How does a small protein hold on to a surface made largely of greasy side chains and open backbone edges? It has to cover the first and hydrogen-bond to the second, all with one fold. That was the problem facing a 63-residue minibinder against a BFN domain-containing protein from unclassified Bdellovibrionales. All structures and binding changes here were computed, not measured.

The target, possibly one domain of the protein: MTTLGLQLTNKSEWIEMFPFGVAMGVNNVRPVMIFKDKAGKRVLPVWLSHMDAGLAVVQANSIYVRGTRSEGMPHEISFQILETLGIEIEKCLFKAVKGNHQYVDLHFKSKKEEKKLPKGLNKLEARADDAISFCMRSGCRFYATVDYIERSRVLEGEIVGMQVSRAEGANPHPYIN

The starting binder: MKEKLELEFYNENGEPVATLTIEIEEKEKKTRFQVTIYIKMKKKGGTKTIKVKYFFYLFPKKS

The two are predicted to dock like this:
């Protein structure tokens, strides 16, 4: 009955992914966060802004020293707002690539079963480079399909900051318009 | 102990365009490592490989 292909190659299967680390380049090269599945066999690269990569590093270091951390930790205000509303992020699903950005669906749930979430908040689409460090603060789980993991290796547009063929360092000041 | 992670990336035509190589030697419980990305760029007259230096921050484990 069961063929290995049917169980092992279901491309729509959701695989739990765990943050492994983040590679931060110098200059204009985009950081990339690495997720691995539990067995360490599947690897998912997620391209971040420098800001979100830095926040992820700070957040990862604070995860293991929770409790008496100072109020200056990243995302604390946003997290406290969710706590006050009795809302938590249940899971973060990697689902889409649009242009040069990866997107996630954030699934929220109410901590109290009798309270319903505001309409439109049970699922929220966000850019991965906007959501990942906050998801790490919340402690939610991350998931990706096998298909998404395989497609994550296709790069288009501005890759690692090399979109500019002048990426050999001709700078001007790109902020002066 | 050494750990090596190697990821190959492709363009829309399925042609390889970059390789991310991360090598980690766990000595002295370091949490930051130097790593390299090699990027293949198509220029007139052929393919050019650019080496880009990265720092890899390994996230803490719970043990």
């Amino acid at each position: 009955m069961t063929t290995l292909g049917l169980q092992l190659t279901n491309k729509s299967e959701w695989i739990e992914m765990f943050p492994f680390g983040v590679a931060m380049g110098v200059n204009n090269v985009r950081p990339v966060m690495i997720f691995k599945d539990k067995a360490g066999k599947r690897v998912l690269p997620v391209w971040l802004s420098h800001m979100d990569a830095g926040l992820a590093v700070v957040q990862a270091n604070s995860i293991y020293v929770r409790g008496t951390r100072s109020e200056g930790m990243p995302h604390e205000i946003s997290f406290q707002i969710l706590e006050t509303l009795g809302i938590e992020i249940e899971k973060c699903l990697f689902k889409a690539v649009k242009g040069n950005h990866q997107y996630v669906d954030l699934h929220f749930k109410s901590k109290k079963e009798e309270k319903k979430l505001p309409k439109g908040l049970n699922k929220l689409e966000a850019r991965a480079d906007d959501a990942i460090s906050f998801c790490m603060r919340s402690g939610c789980r991350f998931y990706a399909t096998v298909d998404y993991i395989e497609r994550s290796r296709v790069l288009e547009g501005e890759i690692v900051g090399m979109q500019v063929s002048r990426a050999e360092g001709a700078n001007p000041h790109p902020y002066i318009n | 102990m050494k750990e090596k992670l190697e990821l190959e990336f492709y363009n829309e035509n399925g042609e390889p365009v970059a390789t991310l190589t991360i090598e980690i030697e766990e000595k002295e419980k370091k949490t930051r490592f130097q790593v390299t990305i090699y990027i293949k760029m198509k220029k007139k007259g052929g393919t050019k490989t650019i080496k880009v230096k990265y720092f890899f921050y390994l996230f803490p484990k719970k043990s």

In the starting model, the binder's first strand paired with target R153 and L155, while its fifth strand and the following loop ran along target F20 to M24. Each variant was built on and compared with the baseline, the best design so far. Residues are the binder's unless marked as the target's.

## Variant 1

We begin with F9I, K48E and F55L. F9 lay against target P45, W47, R153 and L155, K48 had no lasting partner, and F55 shared a backbone hydrogen bond with target M24. It was this trio whose consequences were computed first: binding worsened. No reliable pose emerged, and perhaps isoleucine covered too little of the ring's broad patch.

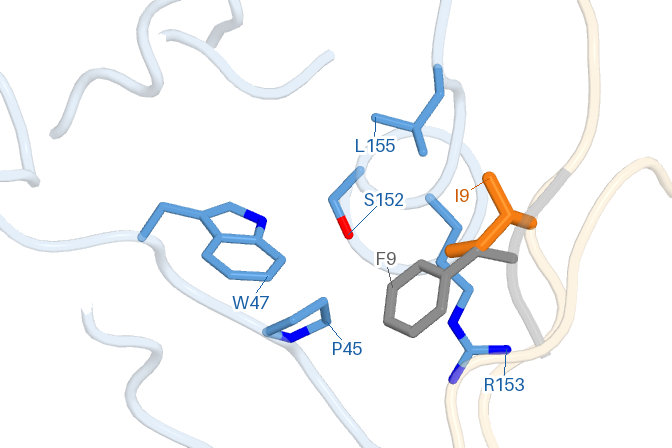
F9I near target P45, W47, R153 and L155, with the old side chain gray, the new one orange and target residues blue. Each close-up shows one of several predicted models, with close polar atoms joined by dashes; only those that persist from model to model count as bonds in the text.

## Variant 2

F55L returned with E8L and F59A. E8 grazed target R153, while F59 nestled among target P19 to V22, M33, A60 and M136. Looking at these substitutions, the predicted verdict was unfavorable. Both backbone bonds survived, but A59 reached only target P19 and F20, probably leaving a hydrophobic pocket empty.

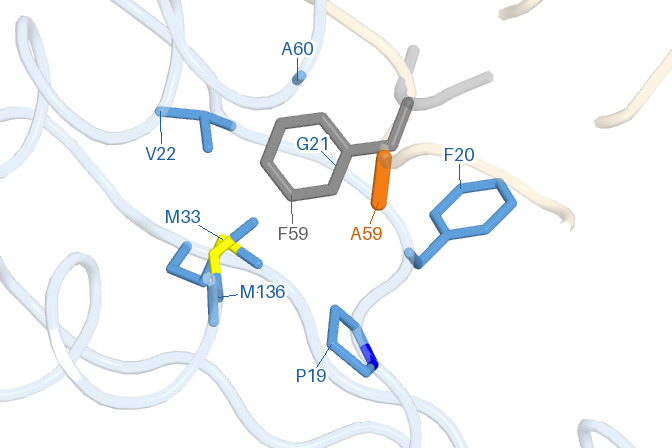
F59A among target P19, F20, M33, A60 and M136.

## Variant 3

I37F and K62H changed two residues without steady target contacts. Introducing them raised predicted binding, and both entered the baseline. F37, in the third strand, now met target W47, although I39 lost target M162. Since H62 found no partner, the aromatic contact was the likelier contributor.

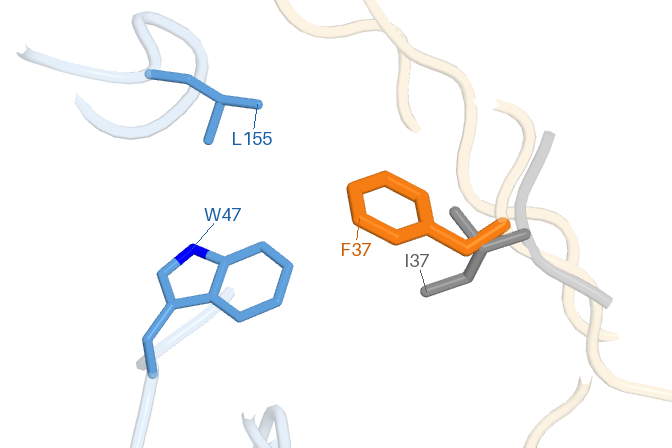
I37F beside target W47 and L155.

## Variant 4

Next came V17T and F56Y. V17 brushed target L155, and F56 lay across target F20, G21, V22 and A23. The computed consequence was far weaker binding. There was no dependable pose to inspect, but a hydroxyl may have been costly to bury on that nonpolar stretch.

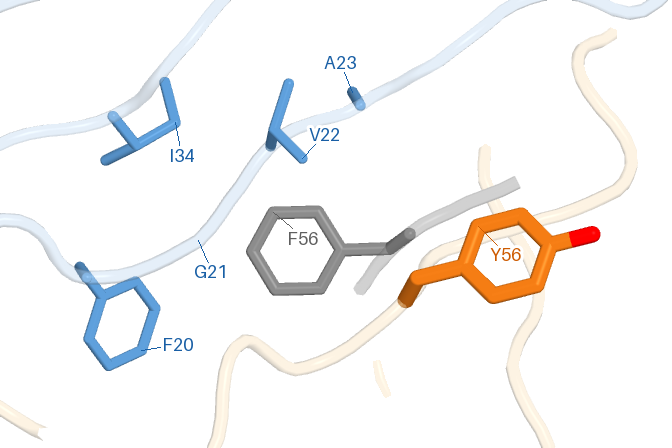
F56Y overlaid on the baseline pose, with target F20 to A23 and I34.

## Variant 5

F56Y appeared again with F37L, which removed the ring resting on target W47. Here the predicted verdict was strongly unfavorable. The binder shifted, with L37 on target V29 and Y56 retaining only target A23. Two large losses sharing F56Y cast suspicion on the tyrosine, though neither isolated it.

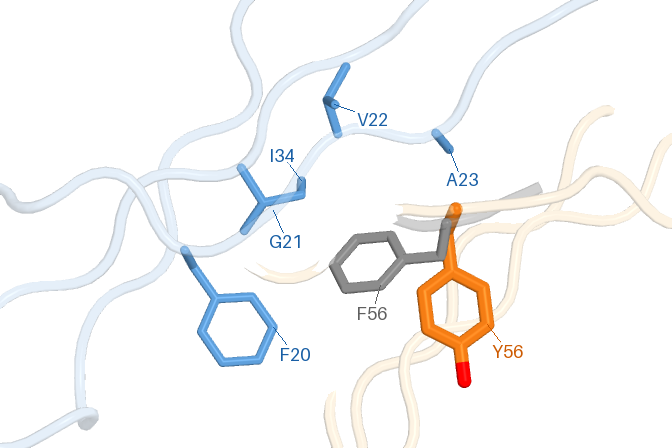
F56Y with target F20 to A23 and I34.

## Variant 6

I22Y and F56W enlarged side chains that touched target I34 and target F20 to A23, respectively. Introducing them sharply lowered predicted binding. No convincing arrangement was found, possibly because two bulkier residues crowded the same region.

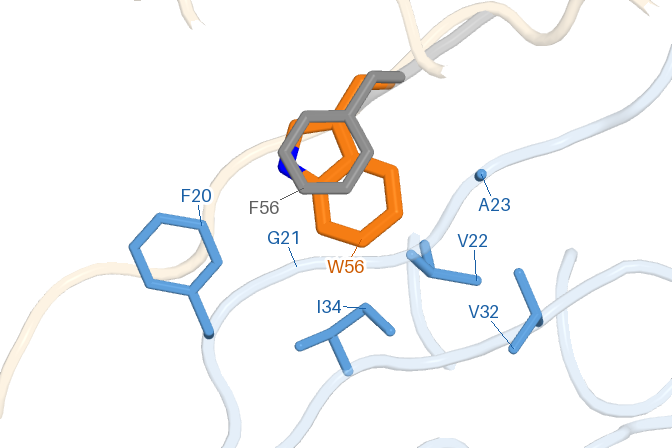
F56W near target F20 to A23, V32 and I34.

## Variant 7

F56H and Y57D replaced neighboring aromatics. Y57 had touched target V22 and V57, pairing its backbone with the former. When this pair was modelled, binding worsened greatly. The pose was uncertain, but histidine and aspartate plausibly gained too little here to repay the loss of their surrounding water.

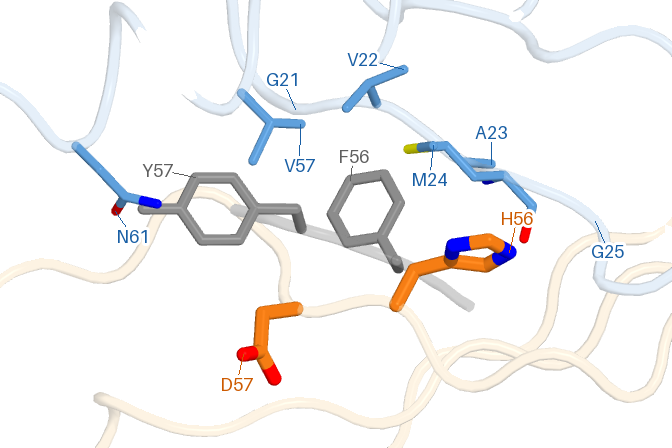
F56H and Y57D overlaid on the baseline pose, with target G21 to G25 and V57.

## Variant 8

V17Y and L58E altered a slight contact with target L155 and a firmer one with target F20. For this pair, the computed verdict was heavily unfavorable. The binder could not be placed reliably. A carboxylate beside the target's phenyl ring may have been responsible, as may the bulk at position 17.

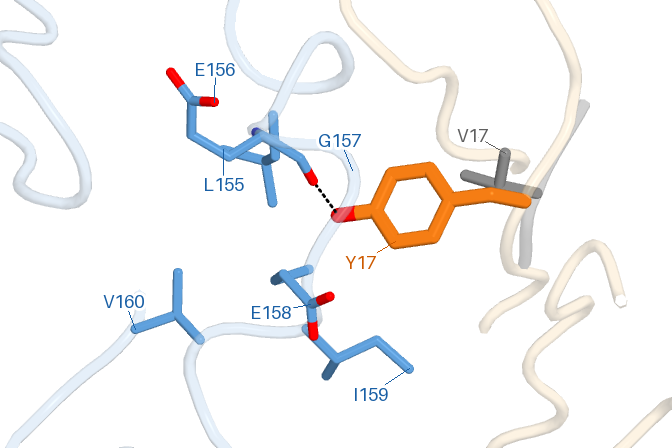
V17Y alongside target L155 to V160.

## Variant 9

L5I and L58P changed two leucines on target F20, with L5 also touching target K36. Introducing them strengthened predicted binding, and both were carried forward. I5 met target K36 and V43, P58 only skimmed target F20 and G21, and F33 gained target F20. Isoleucine suits strands and proline restricts the backbone, so conformational preferences may have helped.

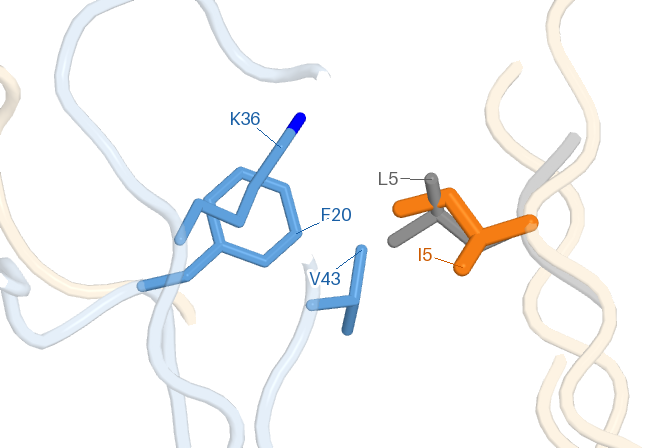
L5I with target F20, K36 and V43.

## Variant 10

F56L and F59Y changed the ring across target F20 to A23 and the ring beside target M33 and M136. The modelled consequence was weaker binding. Y59 kept its packing and added a hydrogen bond to the backbone of target A56, while L56 lost target V22. The new bond may not have repaid the reduced packing or the burial of a hydroxyl.

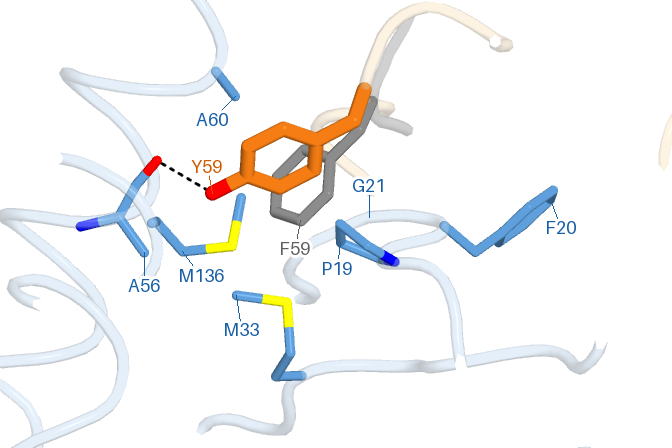
F59Y among target P19, M33, A56, A60 and M136.

## Variant 11

N11D and L20E added two acids. N11 had grazed target V154 and L155, and L20 had grazed target V32 and I34. The predicted verdict on them was strongly unfavorable. No trustworthy pose remained. Even a light contact may have been a poor place for charge when its partners were hydrophobic.

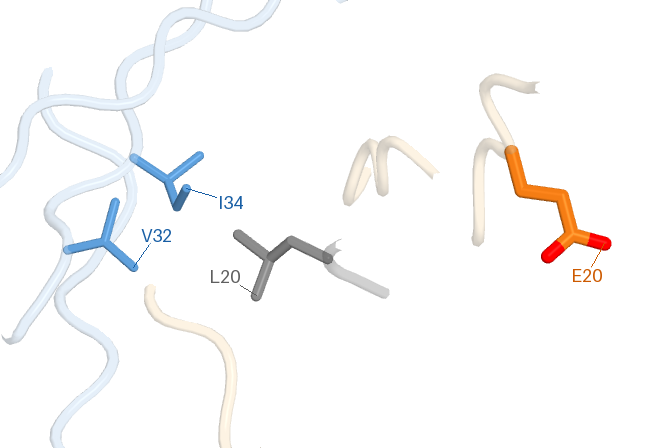
L20E overlaid on the baseline pose, with target V32 and I34.

## Variant 12

K40F, M41K and Y54L came together. K40 had no steady partner, M41 brushed target S165, and Y54 covered target A23 to G25 and V29, hydrogen-bonding to the backbone of target R30. Introducing the three raised predicted binding, making this the baseline.

L54 touched only target M24, but K53 gained a backbone hydrogen bond to target N27, I5 reached target F20, and F59 reached target A56. A smaller residue at 54 may have let the loop settle, though its contribution was not isolated.

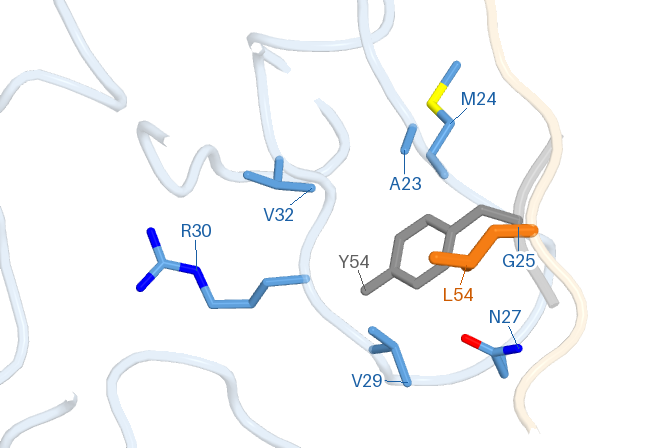
Y54L near target M24, N27, V29 and R30.

## Variant 13

I24V and Y57N shortened I24, which touched target F20, and Y57, which rested on target M24 and V57. What followed in the prediction was a steep fall in binding. The pose shifted, V24 lost its contact, N57 lacked the backbone bond to target V22, and P60 left target A60. The tyrosine may have helped keep its strand in register.

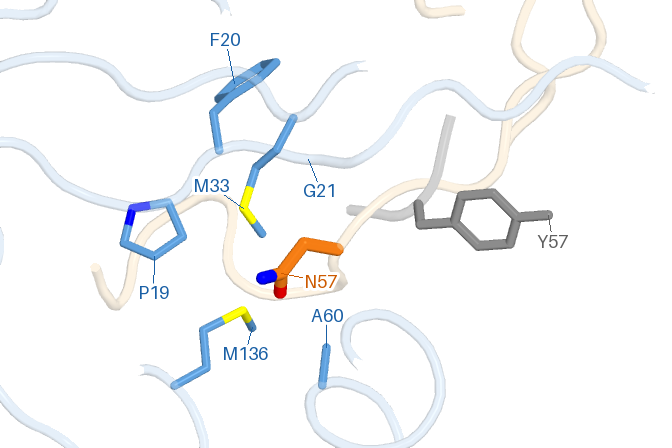
Y57N with the old binder overlaid on the new pose, near target P19 to G21 and M136.

## Variant 14

Y10F and K61S followed. Y10 leaned on target R153 and made backbone bonds to target R153 and L155, while K61 had no regular contact. Looking at this pair, the predicted verdict was neutral, and the baseline stayed. F10 lost the packing but kept both bonds, suggesting that the backbone mattered more than the hydroxyl.

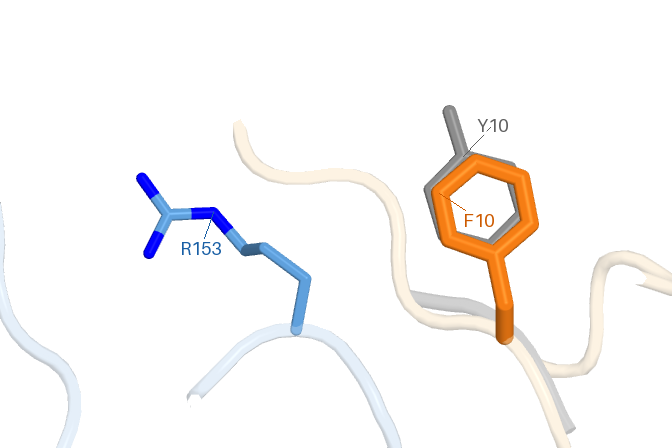
Y10F beside target R153.

## Variant 15

E25D, V52I and F55D changed, respectively, a residue without steady contacts, one on target V29, and one paired with target M24. Introducing them lowered predicted binding. Those local contacts persisted, yet I5, L7 and F33 each lost a partner while E3 and P60 gained one. The contacts offered no clear cause.

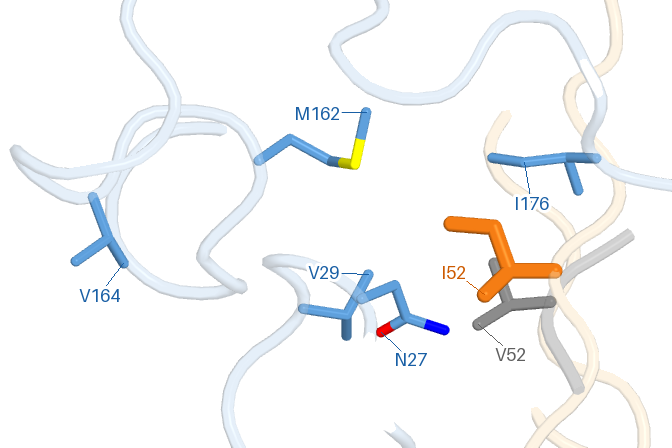
V52I near target N27, V29, M162 and V164.

## Variant 16

Then came E3L, F33M and L54F. E3 skimmed target K36, F33 touched target F20, and L54 sat on target M24. Their joint consequence was much poorer predicted binding. L3 gained target F20 as M33 lost it. F54 spread over the former tyrosine's patch, and the bond from K53 to target N27 disappeared, consistent with a ring hindering that loop.

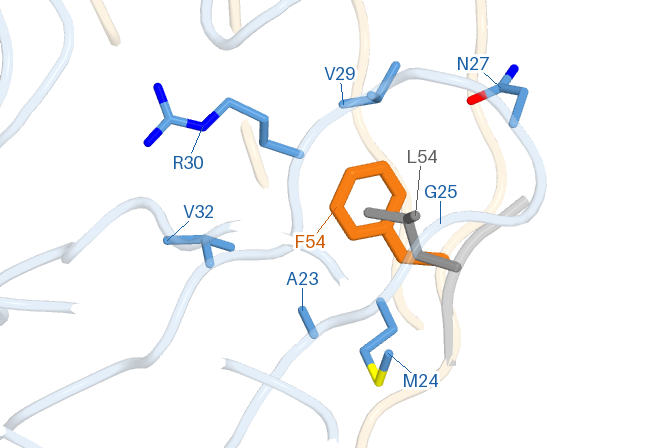
L54F near target A23 to G25, N27 and V29.

## Variant 17

E12R, F56K and H62V were combined. E12 sat against the like-charged target E156, F56 covered target F20 to A23, and H62 had no lasting partner. The computed verdict was strongly unfavorable, with no reliable pose. Any relief of repulsion was probably outweighed by putting lysine on a nonpolar surface.

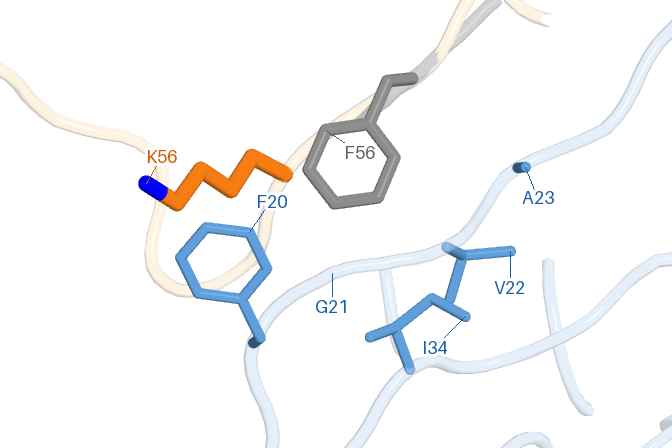
F56K overlaid on the baseline pose, with target F20 to A23 and I34.

## Variant 18

E12A removed that same acid near target E156, and F55R changed the backbone partner of target M24. Introducing them left predicted binding about the same, and neither was kept. A12 grazed target V154 and R55 preserved the backbone bond. Apparently neither the repulsion nor this ring mattered much, unless their effects cancelled.

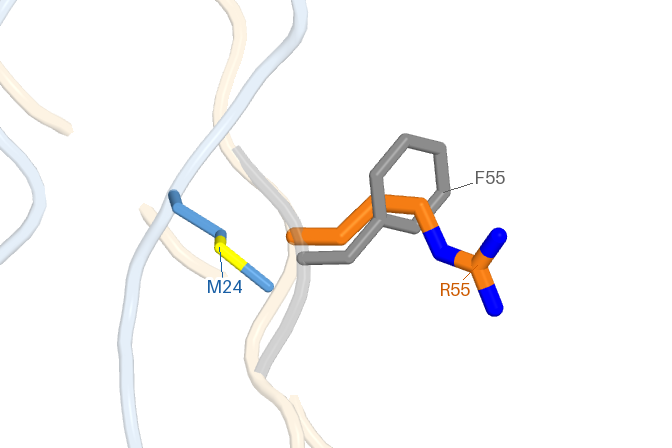
F55R beside target M24.

## Variant 19

L7F, L54I and F56M exchanged hydrophobic residues. L7 touched target V43, P45 and R153, L54 touched target M24, and F56 spanned target F20 to A23. When these exchanges were modelled, binding worsened greatly. F7 added target I34 and I54 added target A23, but M56 missed target V22 and K53 lost its bond to target N27. Shape seemed to matter beyond greasiness alone.

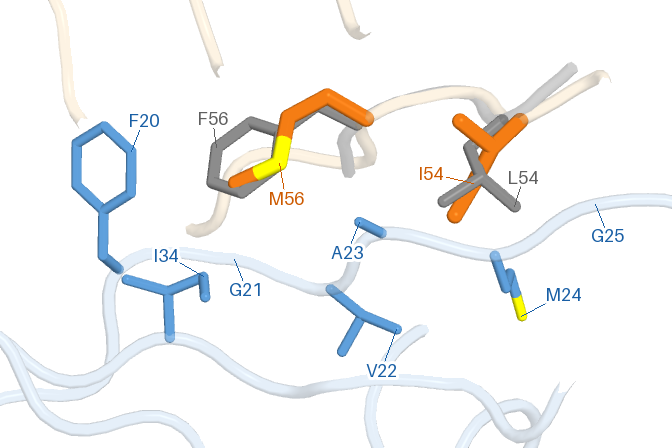
F56M and L54I along target F20 to G25 and I34.

## What the target asked of a binder

The best design was variant 12, carrying L5I, I37F, K40F, M41K, Y54L, L58P and K62H. Its interface was confidently modelled, and its predicted binding was far better than that of the starting binder.

Its sequence: MKEKIELEFYNENGEPVATLTIEIEEKEKKTRFQVTFYIFKKKKGGTKTIKVKLFFYPFPKHS

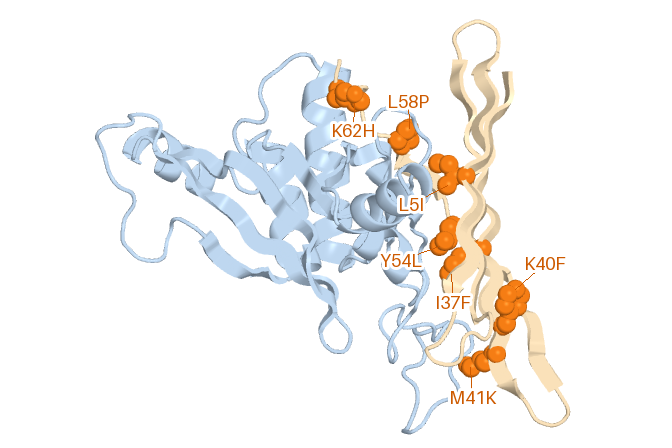
The final complex, with the target pale blue, the binder pale orange and side chains that differ from the start as orange spheres.

So what did the predictions favor? Substitutions always came in groups, so the lessons for single positions are inferences. Backbone pairing framed the interface: Y10 with target R153 and L155, and F55, Y57 and F59 with target M24, V22 and F20. Position 10 tolerated phenylalanine, and position 55 tolerated arginine.

Around that frame, the predictions favored closely fitted hydrophobic side chains: phenylalanine at 56 across the target strand, phenylalanine at 59 in the pocket by target M33 and M136, tyrosine at 57, and aromatic rings at 9 and 37 against target W47. They also favored aliphatic residues at 5 and 7, and leucine at 54 with its loop bonded to target N27.

They disfavored shrinking those rings, or placing charge at 20, 57 or 58, beside nonpolar target surface. Most consistently, every variant that replaced F56 was predicted to bind less well, whether the replacement was larger, more polar or simply another hydrophobic shape.